# Editing an antibody Fv against a Microcella truncated hemoglobin

The target is a group 1 truncated hemoglobin from Microcella, a member of a family of small heme-binding proteins. The antibody's site is mostly helical, with exposed nonpolar side chains among polar and charged ones.

Target sequence: MMTLYERLGGAAAVEQLVDELSRRLLDDPRLGPAFAELNLDILQQHRAAYLTVILDGPEEYEGRSMREAHQPLGLTADDMDAFLVVLRGVLEDAAVDGSDASAVVRAIERLRPAIVAADPPRP

Starting Fv: VH: QVQLVQSGAEMKKPGASVKVSCKASGYTFTGYFIHWVRQAPGQGLEWMGWIEPNSGNTNYAQKFQDWVTMTRDTSINTAYMELRLRSDDTAVYYCARDFIGSPFMIFDDWGQGTLVTVSS VL: DIQMTQSPSFLSASVGDRVTITCRASQGISIFLAWYQQKPGKAPKLLIYAASNLERGVPSRFGGSGSGTEFTLTISSLQPEDFATYYCQQSGSLPFTFGPGTKVEIK

Predicted structure:
Amino acid sequence: MMTLYERLGGAAAVEQLVDELSRRLLDDPRLGPAFAELNLDILQQHRAAYLTVILDGPEEYEGRSMREAHQPLGLTADDMDAFLVVLRGVLEDAAVDGSDASAVVRAIERLRPAIVAADPPRP
Amino acid sequence: QVQLVQSGAEMKKPGASVKVSCKASGYTFTGYFIHWVRQAPGQGLEWMGWIEPNSGNTNYAQKFQDWVTMTRDTSINTAYMELRLRSDDTAVYYCARDFIGSPFMIFDDWGQGTLVTVSS
Amino acid sequence: DIQMTQSPSFLSASVGDRVTITCRASQGISIFLAWYQQKPGKAPKLLIYAASNLERGVPSRFGGSGSGTEFTLTISSLQPEDFATYYCQQSGSLPFTFGPGTKVEIK
């Protein structure tokens, strides 16, 4: 029985997807400016490790850790929607099977309540 | 409860190697990078690198690239740092964890430290 | 490498005082800054992450602010258990680097 991680091509494939995703996020009109402030080398390794675990690992994570990690970014629902559009495009262009691509998007979508902040306070 | 328990103090000569262990408990080991940070006596903190426990992938500070090897054994939730020692490597060596889902690379729990003394 | 500086290097204050420690980065690091407390013979303890976010279990008298290149740790009412050395740490660029520390002594 192959996991979603294995069907996508394992570590090498995940690294390539994260590379392409990062490049497109930098070019995205909505997300690019915020993404340009981040250290892409660090983010790429964390993103690859995280994607590997959610595709191959247990069904759930502690939501508290994800919320605490993402709360300072002040991400909106529109930011999340823009990210998922970019993610879908990367998967389609990499010729990922449609059902596998949908499974990846669903895995990330389940994190939305932890990632998206309720409008953070402004200074 | 989260714990990172490190191996005991070591006394070594320059040119020898030391391998420090860091055993994790109370959390999902593969969900956190393990970083190594050292502190020379009376000095500040110096980041050495990290290991991703699921893949074994490492990222070393350039200063340590030819001197350090970081490994792990996920079957016993243990990370290792092996360093080929020079005379100025006397320090307390810490392991610390960093949640893989965090964009901020935050060391939210630390081992107790391992003193490595290098004397000629 | 991003160099981090802290001021003051040392301070002495009374219980109840407001204490302010400044950390500066040689390049912009956005909000990728954490503050740690270290007591003699102990590992560092995370206080503040992402410049201004209080770690769970840390007393509310601790606070952080700043972005870019200048950051501040504040202890609003110094307590006897706050005797320690405080370090800032940037995670905006590899290699991660720490400030040289600020030692806080209680009068």

The structures here are computed, and every change in binding is a prediction rather than a measurement. Numbering is sequential along each chain and follows no antibody scheme. Antibody residues are marked VH or VL, and unmarked residues belong to the target.

At the start, CDR-H3 reaches from Ile42, His46 and Ala49 across to Met66, Ala69 and Leu73. VL meets Leu38 and Ile42 in one region, and Arg64, Glu68 and Pro72 in another. Each mutant is built on and compared with the running best, initially the starting Fv.

Mutant 1. VH I100L moves the branch point of a CDR-H3 side chain that rests on Ala49, Tyr50 and Val53. Predicted binding is essentially unchanged, and the isoleucine stays. Leucine keeps only the Ala49 packing but adds a backbone hydrogen bond to His46, which may offset the loss.

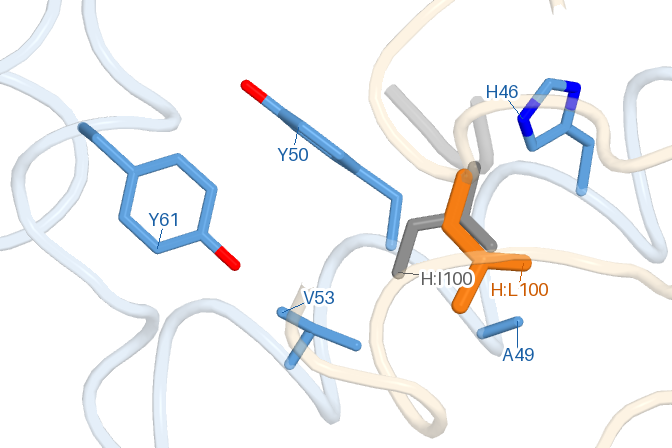
VH I100L near His46, Ala49, Tyr50 and Val53, with the old side chain gray, the new one orange and target residues blue. Here and below, any dashes link polar atoms that lie close in one sampled model; only those that persist from model to model count as bonds in the text.

Mutant 2. VL Y49W/R56M replaces a framework tyrosine that lies against Glu68 and Pro72 and hydrogen-bonds to the Glu68 backbone, plus a CDR-L2 arginine that forms a salt bridge with Glu68 beside the like-charged Arg64. The pair is computed to be strongly unfavorable. No reliable pose emerges. Losing both polar links to Glu68 could outweigh any relief of repulsion.

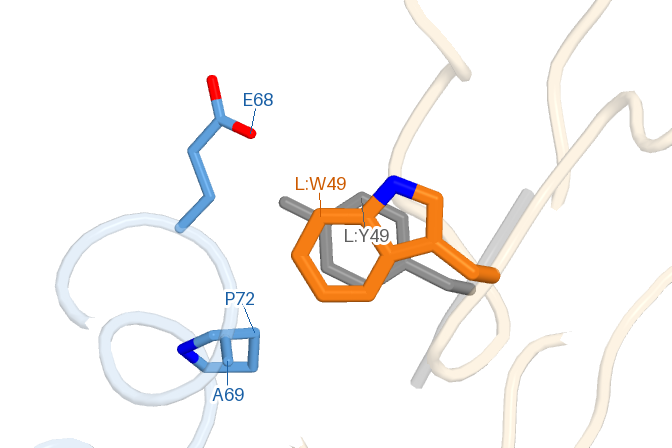
VL Y49W beside Glu68, Ala69 and Pro72.

Mutant 3. VH F99Y adds a hydroxyl to the CDR-H3 ring that contacts Ser65, Met66 and Ala69. This mutant is predicted to bind worse. Its placement is uncertain, though the cost of partly burying a hydroxyl is one possible cause.

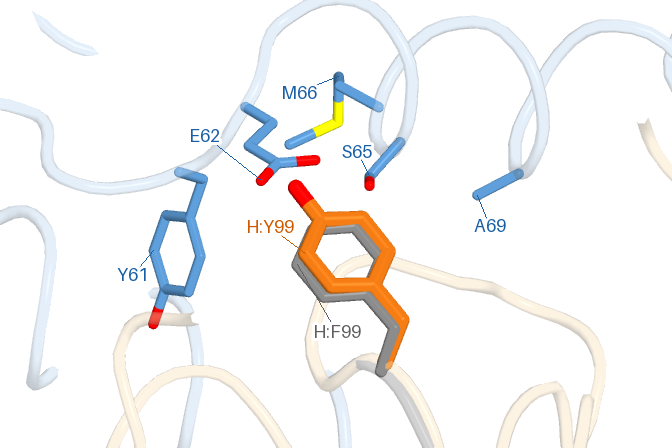
VH F99Y among Tyr61, Ser65, Met66 and Ala69.

Mutant 4. VH E52K reverses the charge of a CDR-H2 residue lying against Ala49. The edit is predicted to impair binding. The model gives no dependable contacts to explain why.

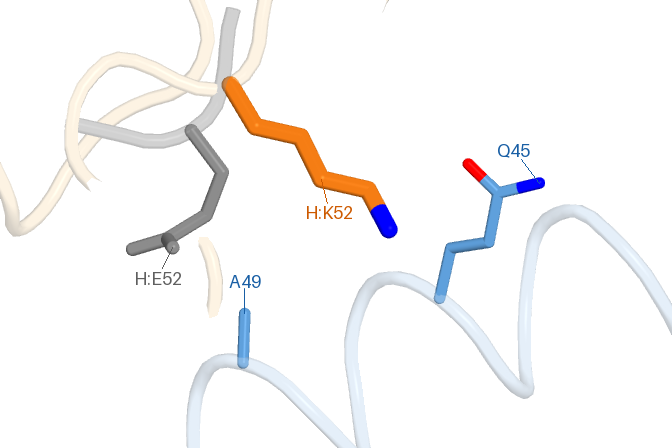
VH E52K next to Gln45 and Ala49.

Mutant 5. VH I100R/VL L94Y puts a charge where isoleucine meets Ala49, Tyr50 and Val53, and a larger ring where the CDR-L3 leucine meets Ile42. Predicted binding is far worse, and the complex cannot be placed with confidence. Either edit might disrupt a nonpolar fit.

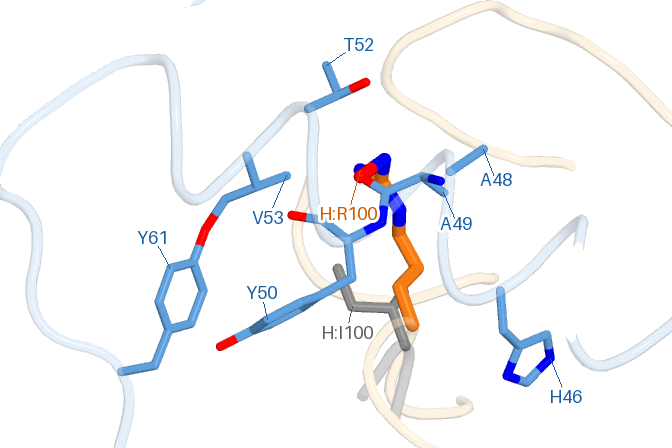
VH I100R with His46, Ala49, Tyr50 and Val53.

Mutant 6. VH Y32R/F104K exchanges two rings for positive side chains. The CDR-H1 tyrosine only grazes Ser65, while the CDR-H3 phenylalanine covers Pro72 and Leu73. Together the edits are computed to be highly unfavorable. The geometry is unresolved. Lysine may be a poor cover for that nonpolar patch, but its effect is not isolated.

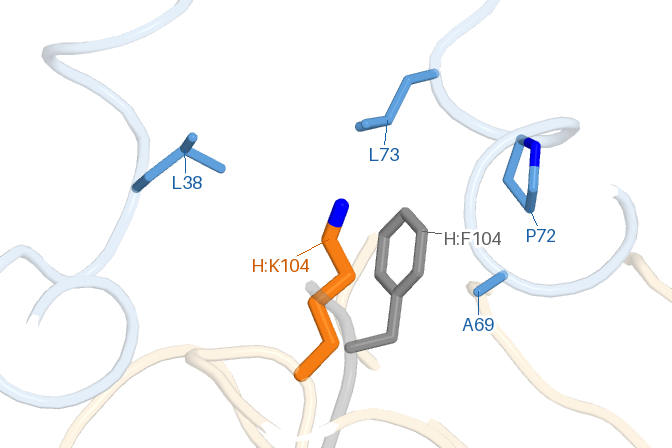
VH F104K laid onto the earlier design's pose, near Leu38, Pro72 and Leu73.

Mutant 7. VL N53D/R56K alters the CDR-L2 asparagine on Pro72 and the arginine paired with Glu68. These edits are predicted to impair binding severely, and no trustworthy pose results. A new charge near Pro72 may be costly, or lysine may fail to reproduce arginine's reach.

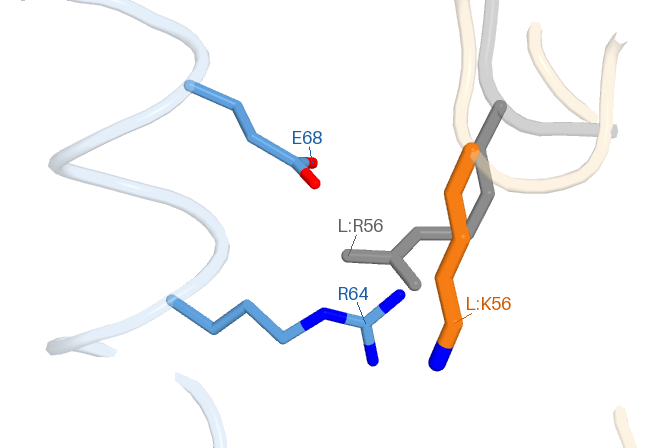
VL R56K beside Arg64 and Glu68.

Mutant 8. VH G31L adds a side chain in CDR-H1, where glycine only brushes Tyr61. It is predicted to improve binding and becomes the running best. Leucine contacts Val53 and Glu62, and neighboring VH Tyr32 gains hydrogen bonds to Glu62 and Ser65, although VH Pro103 loses Leu73. The added bulk probably fills unused space and helps seat the loop.

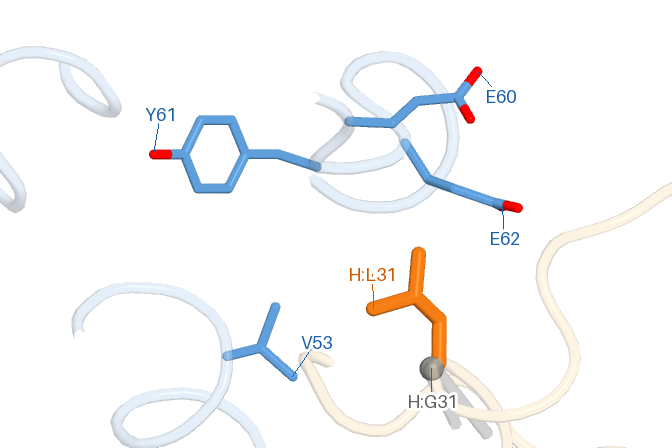
VH G31L with Val53, Glu60, Tyr61 and Glu62.

Mutant 9. VH M105D puts a short acid in place of the CDR-H3 methionine, which now touches Ile42, Leu43 and His46. The change is computed to be very unfavorable. New contacts cannot be assigned reliably, but a carboxylate would likely pay heavily for shedding water beside these nonpolar residues.

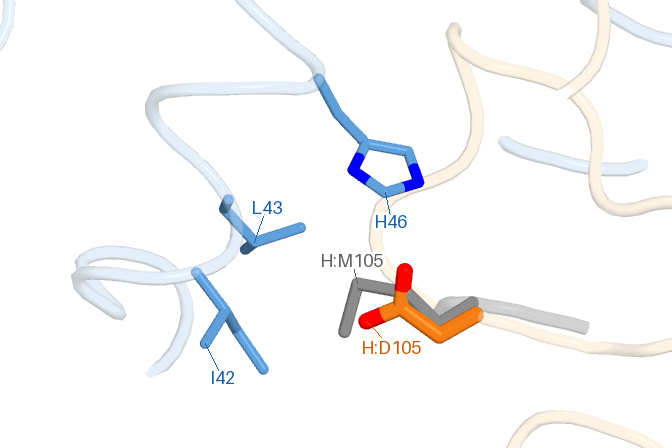
VH M105D laid onto the earlier design's pose, near Ile42, Leu43 and His46.

Mutant 10. VL Y49V shrinks the tyrosine that contacts Glu68 and Pro72. The mutant is predicted to bind far worse, with no well-defined pose. Valine lacks the hydroxyl, as does the tryptophan of mutant 2, which suggests that tyrosine's shape and its bond to the Glu68 backbone matter.

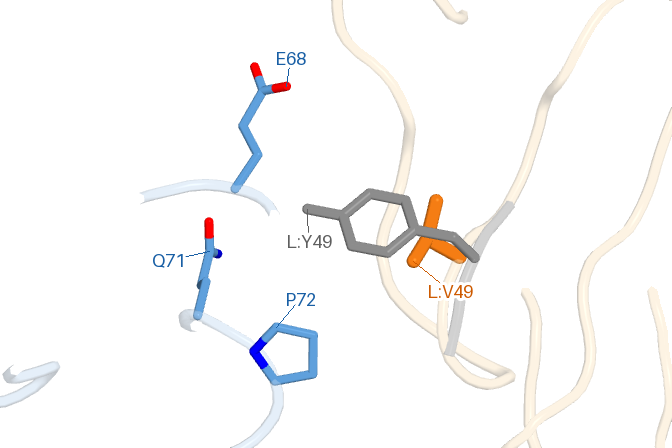
VL Y49V laid onto the earlier design's pose, near Glu68, Gln71 and Pro72.

Mutant 11. VH E52I/VL S30R replaces the glutamate against Ala49 and a CDR-L1 serine hydrogen-bonded to Glu37. The pair is predicted to improve binding greatly, and both edits join VH G31L in the running best. VL Arg30 hydrogen-bonds to the Ala36 backbone, while VH Ile52 only skims Gln45 and Ala49. Elsewhere, VH Ser102 gains a backbone hydrogen bond to His46, VH Leu31 trades Val53 for Tyr61, and VH Phe104 trades Leu73 for Leu38. Removing an acid and adding a base may suit this acidic target, yet VH E52K shows that charge alone is not enough. Neither edit can be credited separately.

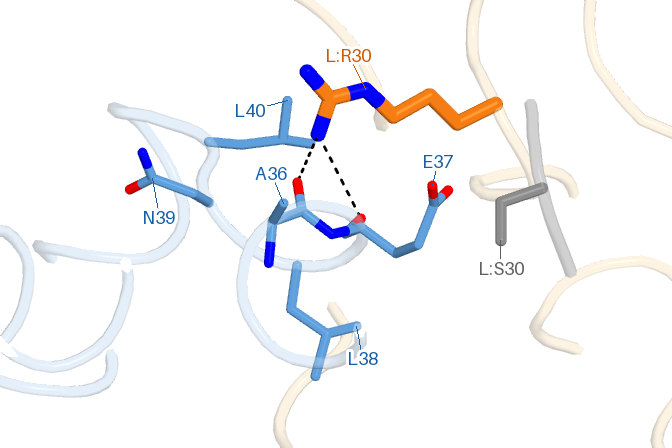
VL S30R near Ala36, Glu37, Leu38 and Asn39.

Mutant 12. VH L31F/P103I enlarges the leucine on Tyr61 and Glu62 and replaces the CDR-H3 proline on Ala69 and Leu73. The combination is computed to be unfavorable. VH Phe31 adds Val53, and VH Ile103 meets Leu43, His70 and Leu73, but VH Thr28 loses its backbone hydrogen bond to Glu62 and VH Phe99 leaves Ala69. The extra packing may come at the expense of loop positioning.

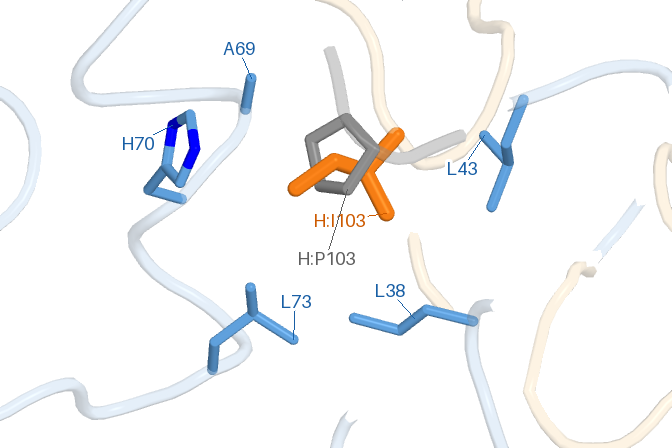
VH P103I among Leu43, Ala69, His70 and Leu73.

Mutant 13. VH G101L/S102E changes a CDR-H3 glycine in faint contact with Tyr50, Met66, Ala69 and His70, and the serine whose backbone bonds to His46. Much worse binding is predicted. Leucine reaches Tyr50, Val53, Ile54, Tyr61 and Met66, and glutamate lies on Ala69. The pose shifts, however, and VH Leu31 and VH Tyr32 lose Glu62. The enlarged loop seems to fit only by displacing other contacts.

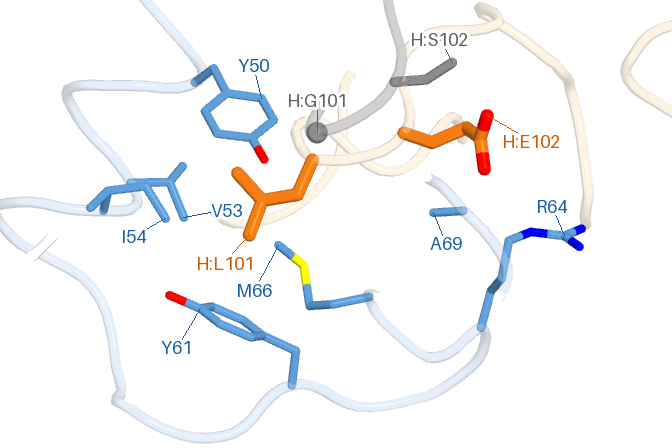
VH G101L/S102E with Tyr50, Val53, Ile54, Tyr61, Met66 and Ala69.

Mutant 14. VL L94Q swaps the leucine on Ile42 for a polar amide. This is predicted to impair binding sharply. Glutamine finds no lasting contact with the target, so the likely cost is lost nonpolar cover for Ile42.

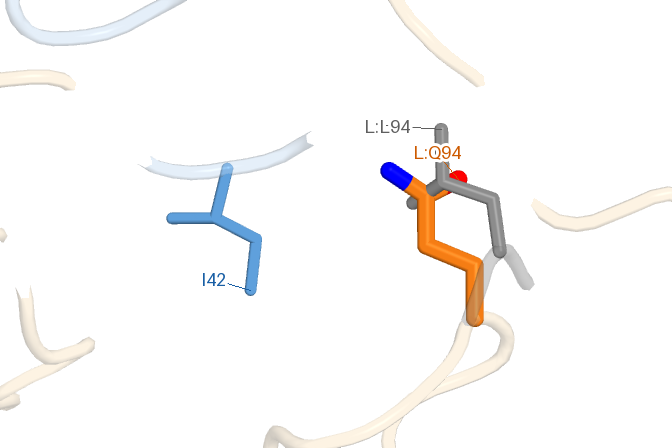
VL L94Q beside Ile42.

Mutant 15. VH M105T shortens the methionine, which in the running best rests on His46. The edit is computed to be strongly unfavorable. Threonine hydrogen-bonds to His46 instead of packing against it, apparently a poor exchange for a long, flexible, nonpolar side chain.

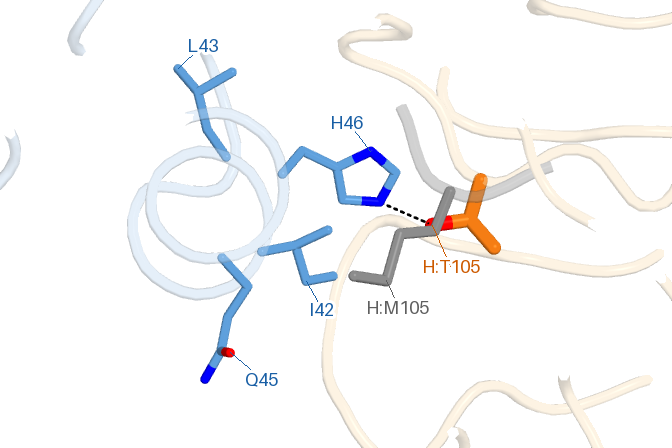
VH M105T near Ile42, Leu43, Gln45 and His46.

Mutant 16. VH F33D substitutes an acid for the CDR-H1 ring spanning Gln45, His46 and Ala49. The resulting Fv is predicted to bind far worse. Aspartate touches and hydrogen-bonds to His46 but gives up the other two residues, suggesting that broad coverage of the helix is worth more than the new bond.

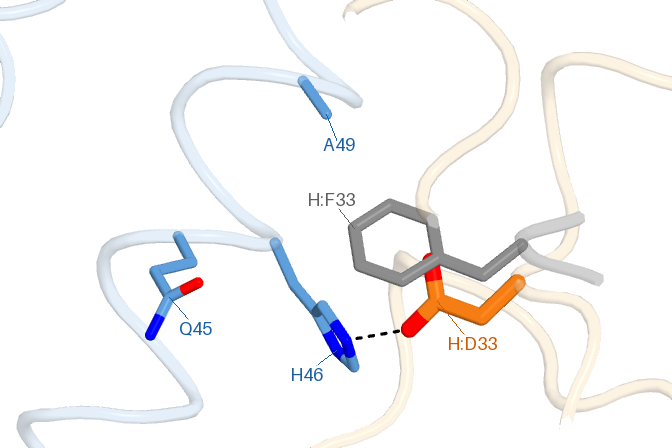
VH F33D with Gln45, His46 and Ala49.

Mutant 17. VH F99L/M105Q replaces the ring on Ser65, Met66 and Ala69 and the methionine on His46. The edits are predicted to impair binding. Leucine exchanges Ala69 for Tyr61, and glutamine both packs against and hydrogen-bonds to His46. Meanwhile VH Thr28, VH Leu31 and VH Tyr32 lose interactions with Glu62, which may explain the decline, though the blame cannot be divided between the edits.

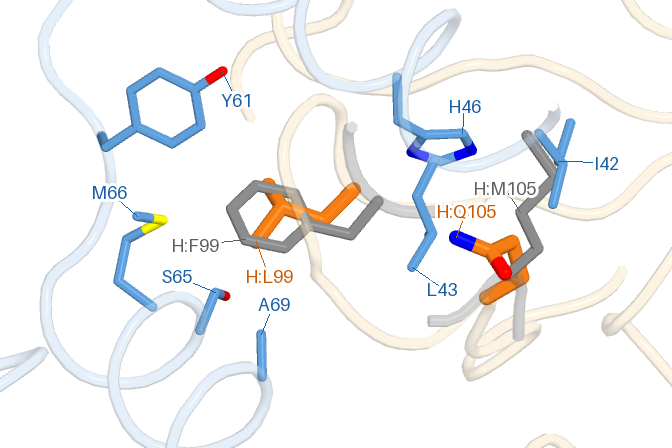
VH F99L/M105Q among His46, Tyr61, Ser65, Met66 and Ala69.

The best design overall is mutant 11, carrying VH G31L/E52I and VL S30R. It is predicted to bind far better than the starting Fv, and its interface is modelled with confidence.

Final Fv: VH: QVQLVQSGAEMKKPGASVKVSCKASGYTFTLYFIHWVRQAPGQGLEWMGWIIPNSGNTNYAQKFQDWVTMTRDTSINTAYMELRLRSDDTAVYYCARDFIGSPFMIFDDWGQGTLVTVSS VL: DIQMTQSPSFLSASVGDRVTITCRASQGIRIFLAWYQQKPGKAPKLLIYAASNLERGVPSRFGGSGSGTEFTLTISSLQPEDFATYYCQQSGSLPFTFGPGTKVEIK

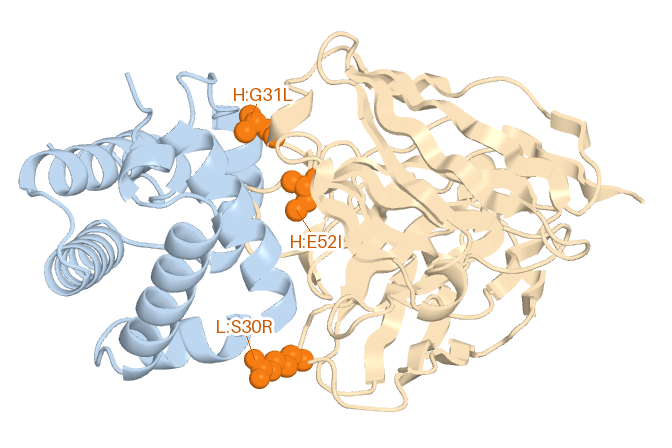
The final complex, with the target pale blue, the Fv pale orange and side chains that differ from the start as orange spheres.

The predictions favor nonpolar cover for this target's helices: an aromatic VH Phe33 over Gln45, His46 and Ala49, a flexible VH Met105 on His46, VH Phe99 against Met66 and Ala69, and VL Leu94 on Ile42. Isoleucine and leucine serve about equally at VH position 100. The polar anchors appear to be His46, held by VH Asp98 and the CDR-H3 backbone, and Glu68, held by VL Tyr49 and VL Arg56, although that arginine is never edited alone.

The computed gains come from positions with little initial contact. Leucine is favored at VH position 31, where CDR-H1 engages Tyr61 and Glu62, and VH Ile52 and VL Arg30 are favored as a pair. The predictions argue against making the nonpolar contacts polar or charged, even for a new hydrogen bond to His46, and against replacing VL Tyr49. They also disfavor the tested combinations that enlarge VH positions 101 to 103, where added packing comes with lost contacts to Glu62.